Designing a minibinder for a cupredoxin domain

A phenylalanine on a surface loop is the most distinctive residue of this site, sitting near an isoleucine, a leucine and a cluster of glutamates. The target is a cupredoxin domain-containing protein from a Bdellovibrionales bacterium. All structures and binding outcomes described here come from computation, and none has been measured.

The target sequence is MTKSHFILFLLNLLIFATSLEASQYSLETKNGYFFPEVIEIPANEKVILLVKNTGSEAEEFESLELNREKIVLPGKTIKVKLGPLKPGEYSFFGEFHPNTANGKILVK

The starting binder, a 77-residue chain with a leading loop and two helices, is NKKLKKDDDDDDDGGDGLIAKIAQKELDNYKEIRSELKDEYKKKGKSPADYEIAAEALRKIFLEEFKELIKELEKLQ

Co-folded model of the target and the binder:
Amino acid sequence: MTKSHFILFLLNLLIFATSLEASQYSLETKNGYFFPEVIEIPANEKVILLVKNTGSEAEEFESLELNREKIVLPGKTIKVKLGPLKPGEYSFFGEFHPNTANGKILVK
Amino acid sequence: NKKLKKDDDDDDDGGDGLIAKIAQKELDNYKEIRSELKDEYKKKGKSPADYEIAAEALRKIFLEEFKELIKELEKLQ
């Protein structure tokens, strides 16, 4: 087995490992709001929250309870890794529009 | 309470990832300045309403400067 075949095999193995990520859930932010305002996710497992900014202004996904803080620029989608979480409600907000950009994650 | 950064950066896409990191740092700087403003108003015995007016003015200035920063960074890509 040549070195190039071994390296390509290792690269494919790495790509496969990263593709074994958890279930994905979608959140939209647009012009100072999050949609939906309440997202349900399962308890006790890892999930990926995809936050897509469809507006023209920057926004932030921030949660003190989840210790998450990530900017999402206009037209971009970010991944926010969550869990495993215990059942409960976990609030989030956006610092750029703190009066309107609010929501929660309901973990069952 | 100091901001704690989680290790979520492994999903970055190079250039957009760099702009996002710079943007995050600028947001962190703004939050620190806002916290100092809050502490200063508390020390001077000013009302919470007075602080909220000043904080809103600070936020508007930051948002305008932030938009310009992002525009300038995007020109460099």

Each variant is compared with the parent, meaning the best design so far. Substitutions are always in the binder.

What happens with arginine in place of Leu4, glutamine in place of Lys5 and arginine in place of Lys6? Of these loop residues, only Lys6 reaches the target, grazing Asn67. The variant ranks higher and becomes the parent. Gln5 hydrogen bonds to the target's Asn67 and both arginines brush its Glu69, while the binder's Tyr30 loses touch with the target's Glu95. The new bond or the positive charge near Glu69 may help, but their effects cannot be separated.

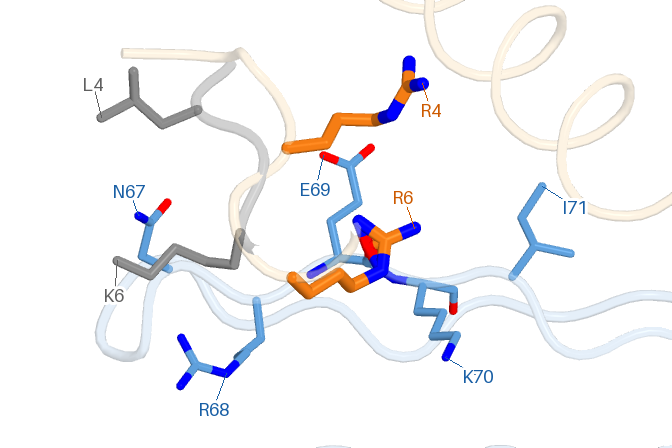
Arginines in place of Leu4 and Lys6 near the target's Asn67 through Ile71, with old side chains gray, new ones orange and target residues blue. Only one of the repeated predictions is pictured each time, with dashes for its possible hydrogen bonds; only those that persist from model to model count as bonds in the text.

How does arginine fare in place of Gln24? This glutamine in the first helix rests against the target's Ile71 and hydrogen bonds to its backbone. The substitution is predicted to be advantageous and is kept. Arg24 gives up that bond but stays against Ile71 and forms salt bridges with the target's Glu60 and Glu69. Its long stem and charged tip probably suit a spot where a hydrophobic side chain borders acidic ones.

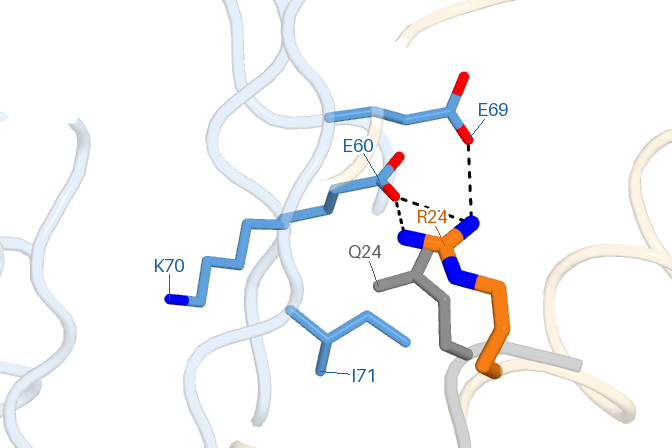
Arginine in place of Gln24, with the target's Glu60, Glu69, Lys70 and Ile71.

Consider valine in place of Leu27, threonine in place of Phe62 and glutamine in place of Leu63: what follows? All three original residues lie against the target's loop phenylalanine, Phe96, and Leu27 also meets Glu60 and Ile71. This variant ranks far lower, and the parent stands. No reliable bound arrangement emerges, so there are no new contacts to inspect. Thinning so much of the hydrophobic cover around Phe96 at once is a plausible cause.

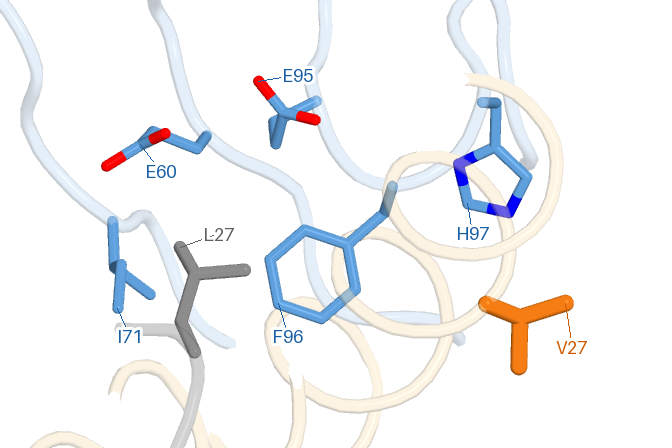
Valine in place of Leu27, with the variant laid onto the parent's pose beside the target's Glu60, Ile71 and Phe96.

What about arginine in place of Lys31, together with glutamate in place of Arg59? Lys31 forms salt bridges with the target's Glu60, Glu62 and Glu69 and touches Glu95. Arg59, in the second helix, hydrogen bonds to the backbone of the target's Phe96 and leans on Pro98. The pair is predicted to be severely damaging and is dropped. The binder cannot be placed with confidence. Glutamate cannot donate a hydrogen bond as arginine does and brings negative charge to an acidic surface, though the bulkier tip of Arg31 might also fit poorly.

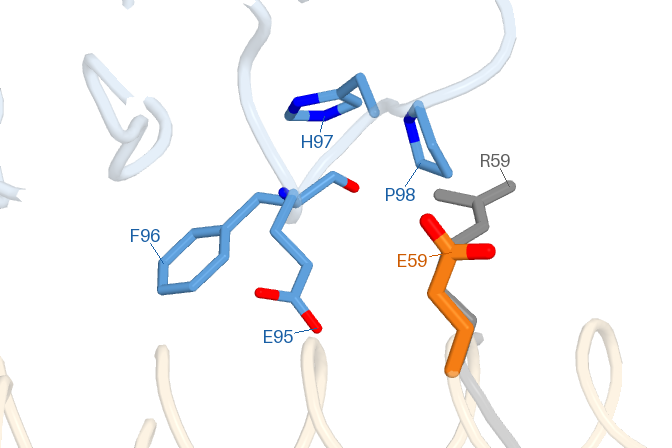
Glutamate in place of Arg59, with the target's Glu95, Phe96, His97 and Pro98.

What if valine in place of Leu27 and glutamine in place of Leu63 come with alanine in place of Lys75? Both leucines touch the target's Phe96, while Lys75 has no lasting target contact. The combination ranks higher and is carried forward. Val27 still meets the target's Ile71 and Phe96, and Gln63 both lies against Phe96 and hydrogen bonds to its backbone, a bond that Arg59 loses. Ala75 stays clear of the target, and the binder's Asp16 gains a salt bridge with the target's Lys76. Since Val27 and Gln63 are accommodated here, the loss of Phe62 becomes the main suspect in the earlier triple substitution.

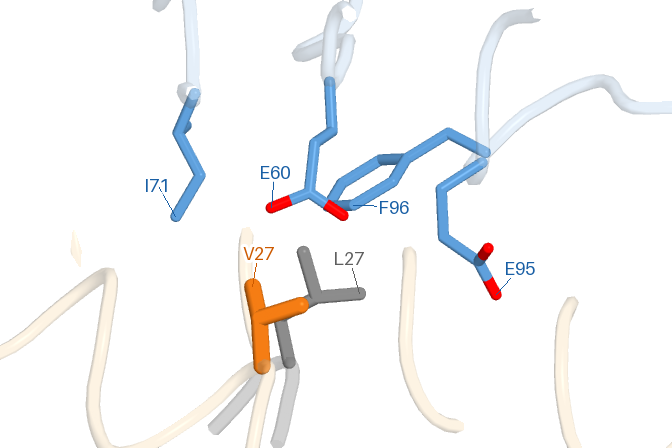
Valine in place of Leu27, with the target's Glu60, Ile71, Glu95 and Phe96.

Where do threonine in place of Ala20 and lysine in place of Arg34 lead? Ala20 makes no regular contact, and Arg34 forms a salt bridge with the target's Glu95. Together they are predicted to be advantageous, giving a new parent. Lys34 preserves the bridge, Thr20 stays off the target, and the binder's Tyr30 returns to Glu95. The shorter lysine may leave room for the tyrosine, but neither substitution is tested alone.

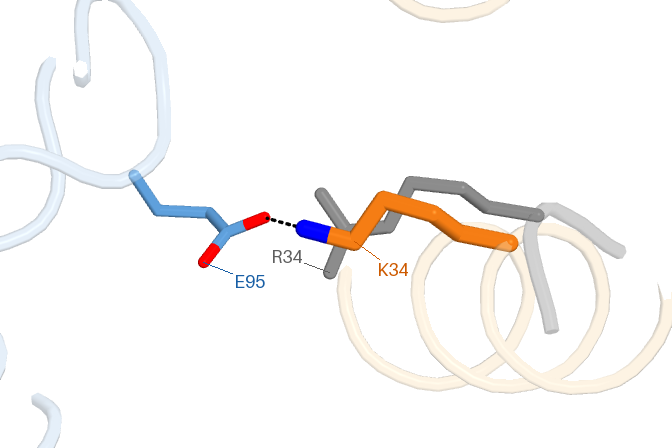
Lysine in place of Arg34, with the target's Glu95.

How does the binder respond to glycine in place of Asp7, isoleucine in place of Leu18 and methionine in place of Phe66? Asp7 touches the target's Lys70, Leu18 has no stable contact, and Phe66 sits against the target's Ala58, Leu73 and Phe96. The variant ranks much lower and is set aside. Gly7 loses its contact, Ile18 makes none, and Met66 only grazes Phe96. Either lost contact could matter, as could the extra flexibility of glycine.

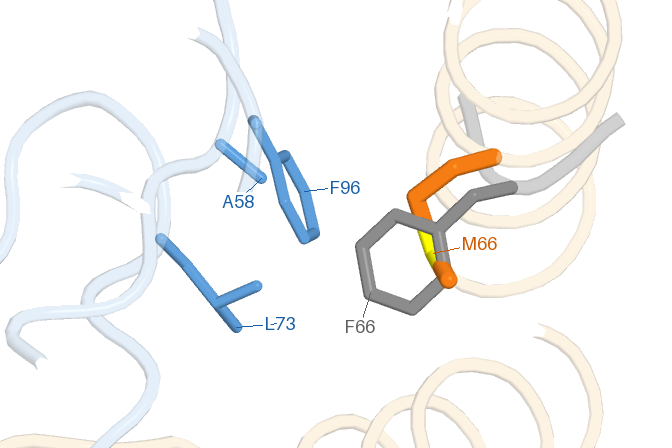
Methionine in place of Phe66, with the target's Ala58, Leu73 and Phe96.

What does methionine in place of Phe66 do alone? The ring it replaces spans the same hydrophobic patch on the target. The substitution is predicted to be highly damaging, so Phe66 stays. Methionine makes only slight contact with the target's Ala58. This change is enough by itself to cause a large drop, apparently because a slender, flexible chain cannot cover the patch as a broad, rigid ring does.

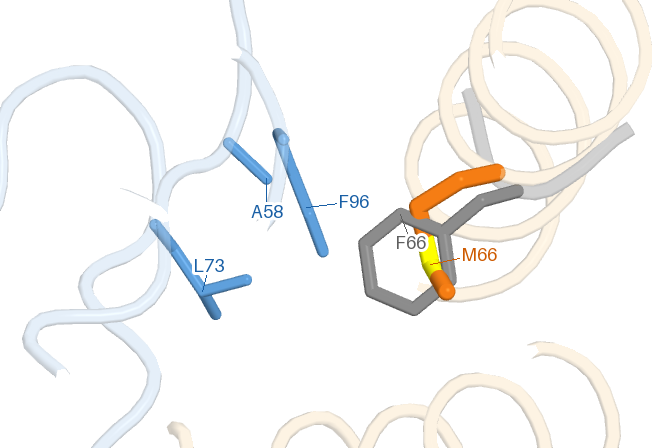
Methionine as the sole substitution, in place of Phe66, near the target's Ala58, Leu73 and Phe96.

What comes of tryptophan in place of Gln63 with aspartate in place of Phe66? Gln63 in this parent hydrogen bonds to the target's His97 and the Phe96 backbone, while Phe66 covers the neighboring patch. The pair ranks far lower and is discarded, with no dependable docked structure. A short, charged residue probably suits that patch even less than methionine, and tryptophan may add crowding.

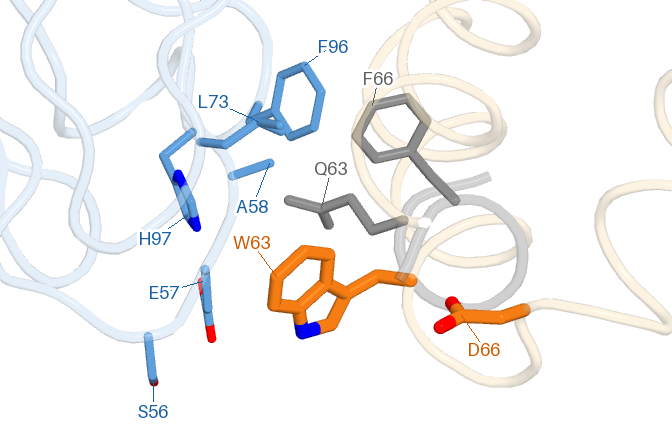
Tryptophan in place of Gln63 and aspartate in place of Phe66, with the target's Glu57, Ala58, Leu73, Phe96 and His97.

What is the effect of glutamine in place of Lys3 and valine in place of Ala23? Lys3 has no steady partner, and Ala23 just reaches the target's Ile71. The variant ranks lower and is not kept. The Gln3 backbone hydrogen bonds to the target's Asn67 and Val23 presses on Ile71, but the binder's Phe66 loses the target's Leu73. The larger valine may nudge the helices off that patch, so added contacts need not be a net gain.

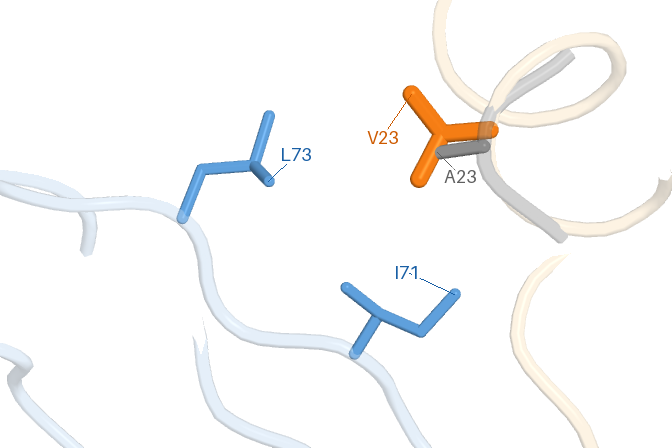
Valine in place of Ala23, with the target's Ile71 and Leu73.

And valine in place of Glu26 with glutamine in place of Pro48? Neither original residue has a persistent target contact. The pair is predicted to be damaging, leaving the parent unchanged. The new residues also stay off the target, while the binder's Arg59 trades its packing against the target's Phe96 for a hydrogen bond to that residue's backbone. The contacts offer no clear explanation.

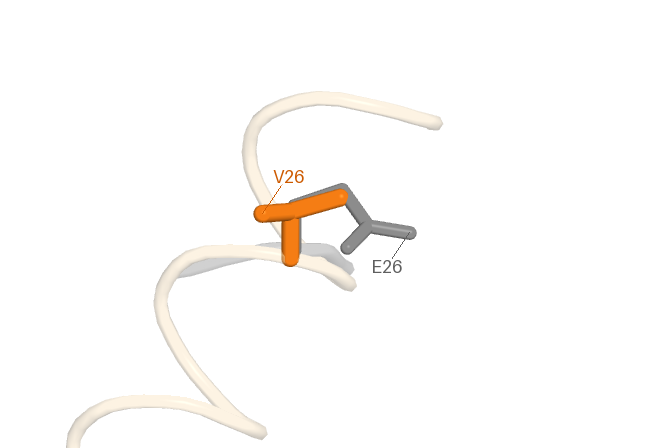
Valine in place of Glu26, with no target residue close enough to draw.

How do asparagine in place of Arg4, lysine in place of Tyr30 and tyrosine in place of Lys34 fare? Arg4 lies against the target's Glu69, Tyr30 against its Glu95, and Lys34 forms a salt bridge with Glu95. This variant ranks far lower and is abandoned. Its placement on the target is uncertain. Tyrosine cannot maintain the salt bridge, and lysine at position 30 may be a poor stand-in, but any of the three could be responsible.

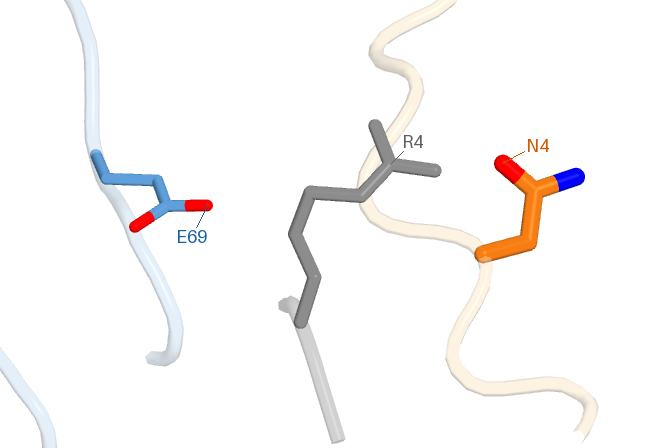
Asparagine in place of Arg4, with the variant laid onto the parent's pose near the target's Glu69.

What does leucine do in place of Asp12, a loop residue with no settled contact? The substitution is predicted to be tolerated, ranking about level, and the parent is retained. Leu12 lies against the target's Leu50, Thr77 and Lys79, with a backbone hydrogen bond to Thr77. The binder's Asp11 also gains a salt bridge with the target's Lys70. The cost of ordering a flexible loop may cancel these gains.

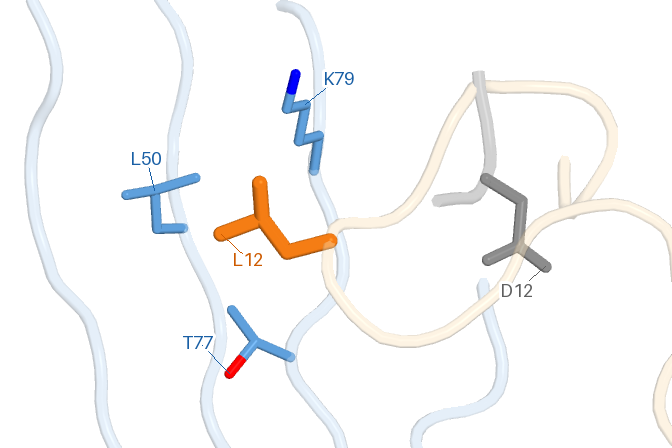
Leucine in place of Asp12, with the old binder laid onto the new pose beside the target's Leu50, Thr77 and Lys79.

What results from tryptophan in place of Asp11, tyrosine in place of Lys31 and leucine in place of Ile70? Asp11 has no consistent contact in the parent, Lys31 pairs with the target's glutamate cluster, and Ile70 touches the target's Leu73. The set is predicted to be severely damaging and is left behind. No trustworthy complex is obtained. Removing the positive charge amid the glutamates seems the likeliest cause, although it is not isolated.

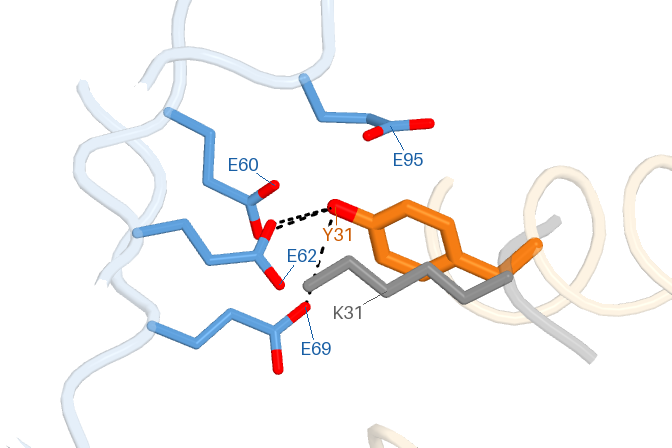
Tyrosine in place of Lys31, with the target's Glu60, Glu62, Glu69 and Glu95.

What happens with glutamine in place of Arg24 and glutamate in place of Arg59? Arg24 bridges the target's Glu60 and Glu69, and Arg59 rests on its Phe96 and Pro98. The variant ranks much lower, again without a credible bound position, and both arginines stay. Earlier designs dock with Gln24, whereas neither variant carrying Glu59 does so reliably. That points toward the charge reversal, probably compounded by the lost salt bridges.

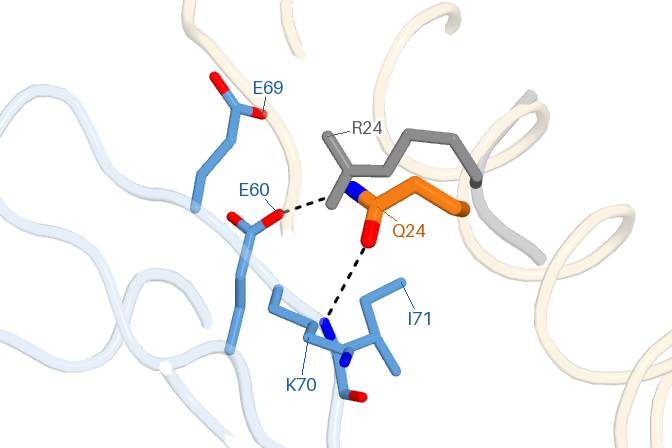
Glutamine in place of Arg24, with the target's Glu60, Glu69, Lys70 and Ile71.

How do asparagines in place of Arg6 and Asp7 perform? These loop residues touch the target's Glu69 and Lys70, respectively. The pair is predicted to be advantageous and is adopted. Asn6 leaves the target, Asn7 lies against its Arg68, and the binder shifts. Tyr30 moves from the target's Glu95 to Phe96, Lys34 adds a hydrogen bond to the Glu95 backbone, and Glu52 makes one to the target's Asn99. Arg59 loses the target's Pro98, and Gln63 its bond to the Phe96 backbone. The benefit may come from this overall reseating.

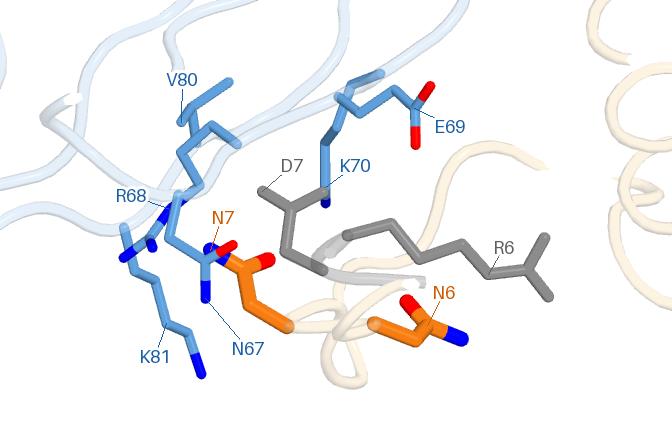
Asparagines in place of Arg6 and Asp7, with the target's Asn67, Arg68, Glu69, Lys70 and Lys81.

This variant is the best overall, ranking far higher than the start with a confidently predicted interface. Its sequence is NKKRQNNDDDDDDGGDGLITKIARKEVDNYKEIKSELKDEYKKKGKSPADYEIAAEALRKIFQEEFKELIKELEALQ

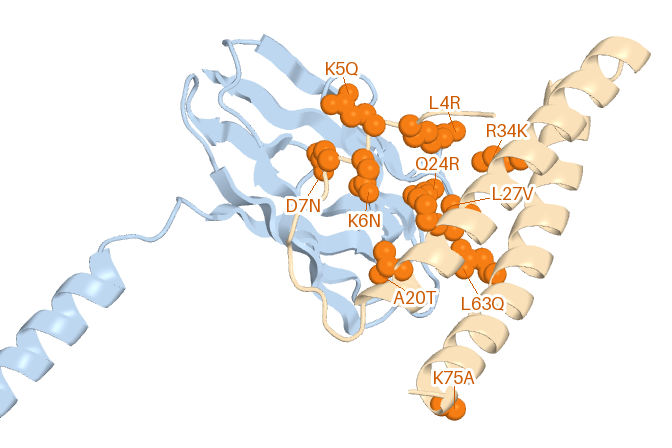
The final complex, with the target pale blue, the binder pale orange and side chains that differ from the start as orange spheres.

The predictions favor a binder that combines hydrophobic cover with well-placed positive charge. The target's Phe96 is surrounded by the binder's Val27, Tyr30, Arg59, Phe62 and Gln63, while Phe66 covers the target's Ala58 and Leu73, helped at Leu73 by Ile70. The case for an aromatic ring is direct at position 66 and inferred at 62. Positions 27 and 63 accept valine and glutamine.

For the target's glutamates, the predictions favor arginine at 24 facing Glu60 and Glu69, lysine at 31 facing those and Glu62, lysine at 34 facing Glu95, and arginine at 59, which ends up paired with Glu57. In the final model, the binder's loop residues Asp10 and Asp11 complement the target's Lys81 and Lys70, though extra loop contacts alone do not ensure a gain. The clearest thing to avoid is giving up Phe66. On evidence from combined substitutions, the predictions also disfavor a small polar residue at 62, an acid at 59 and loss of the positive charge at 31 or 34.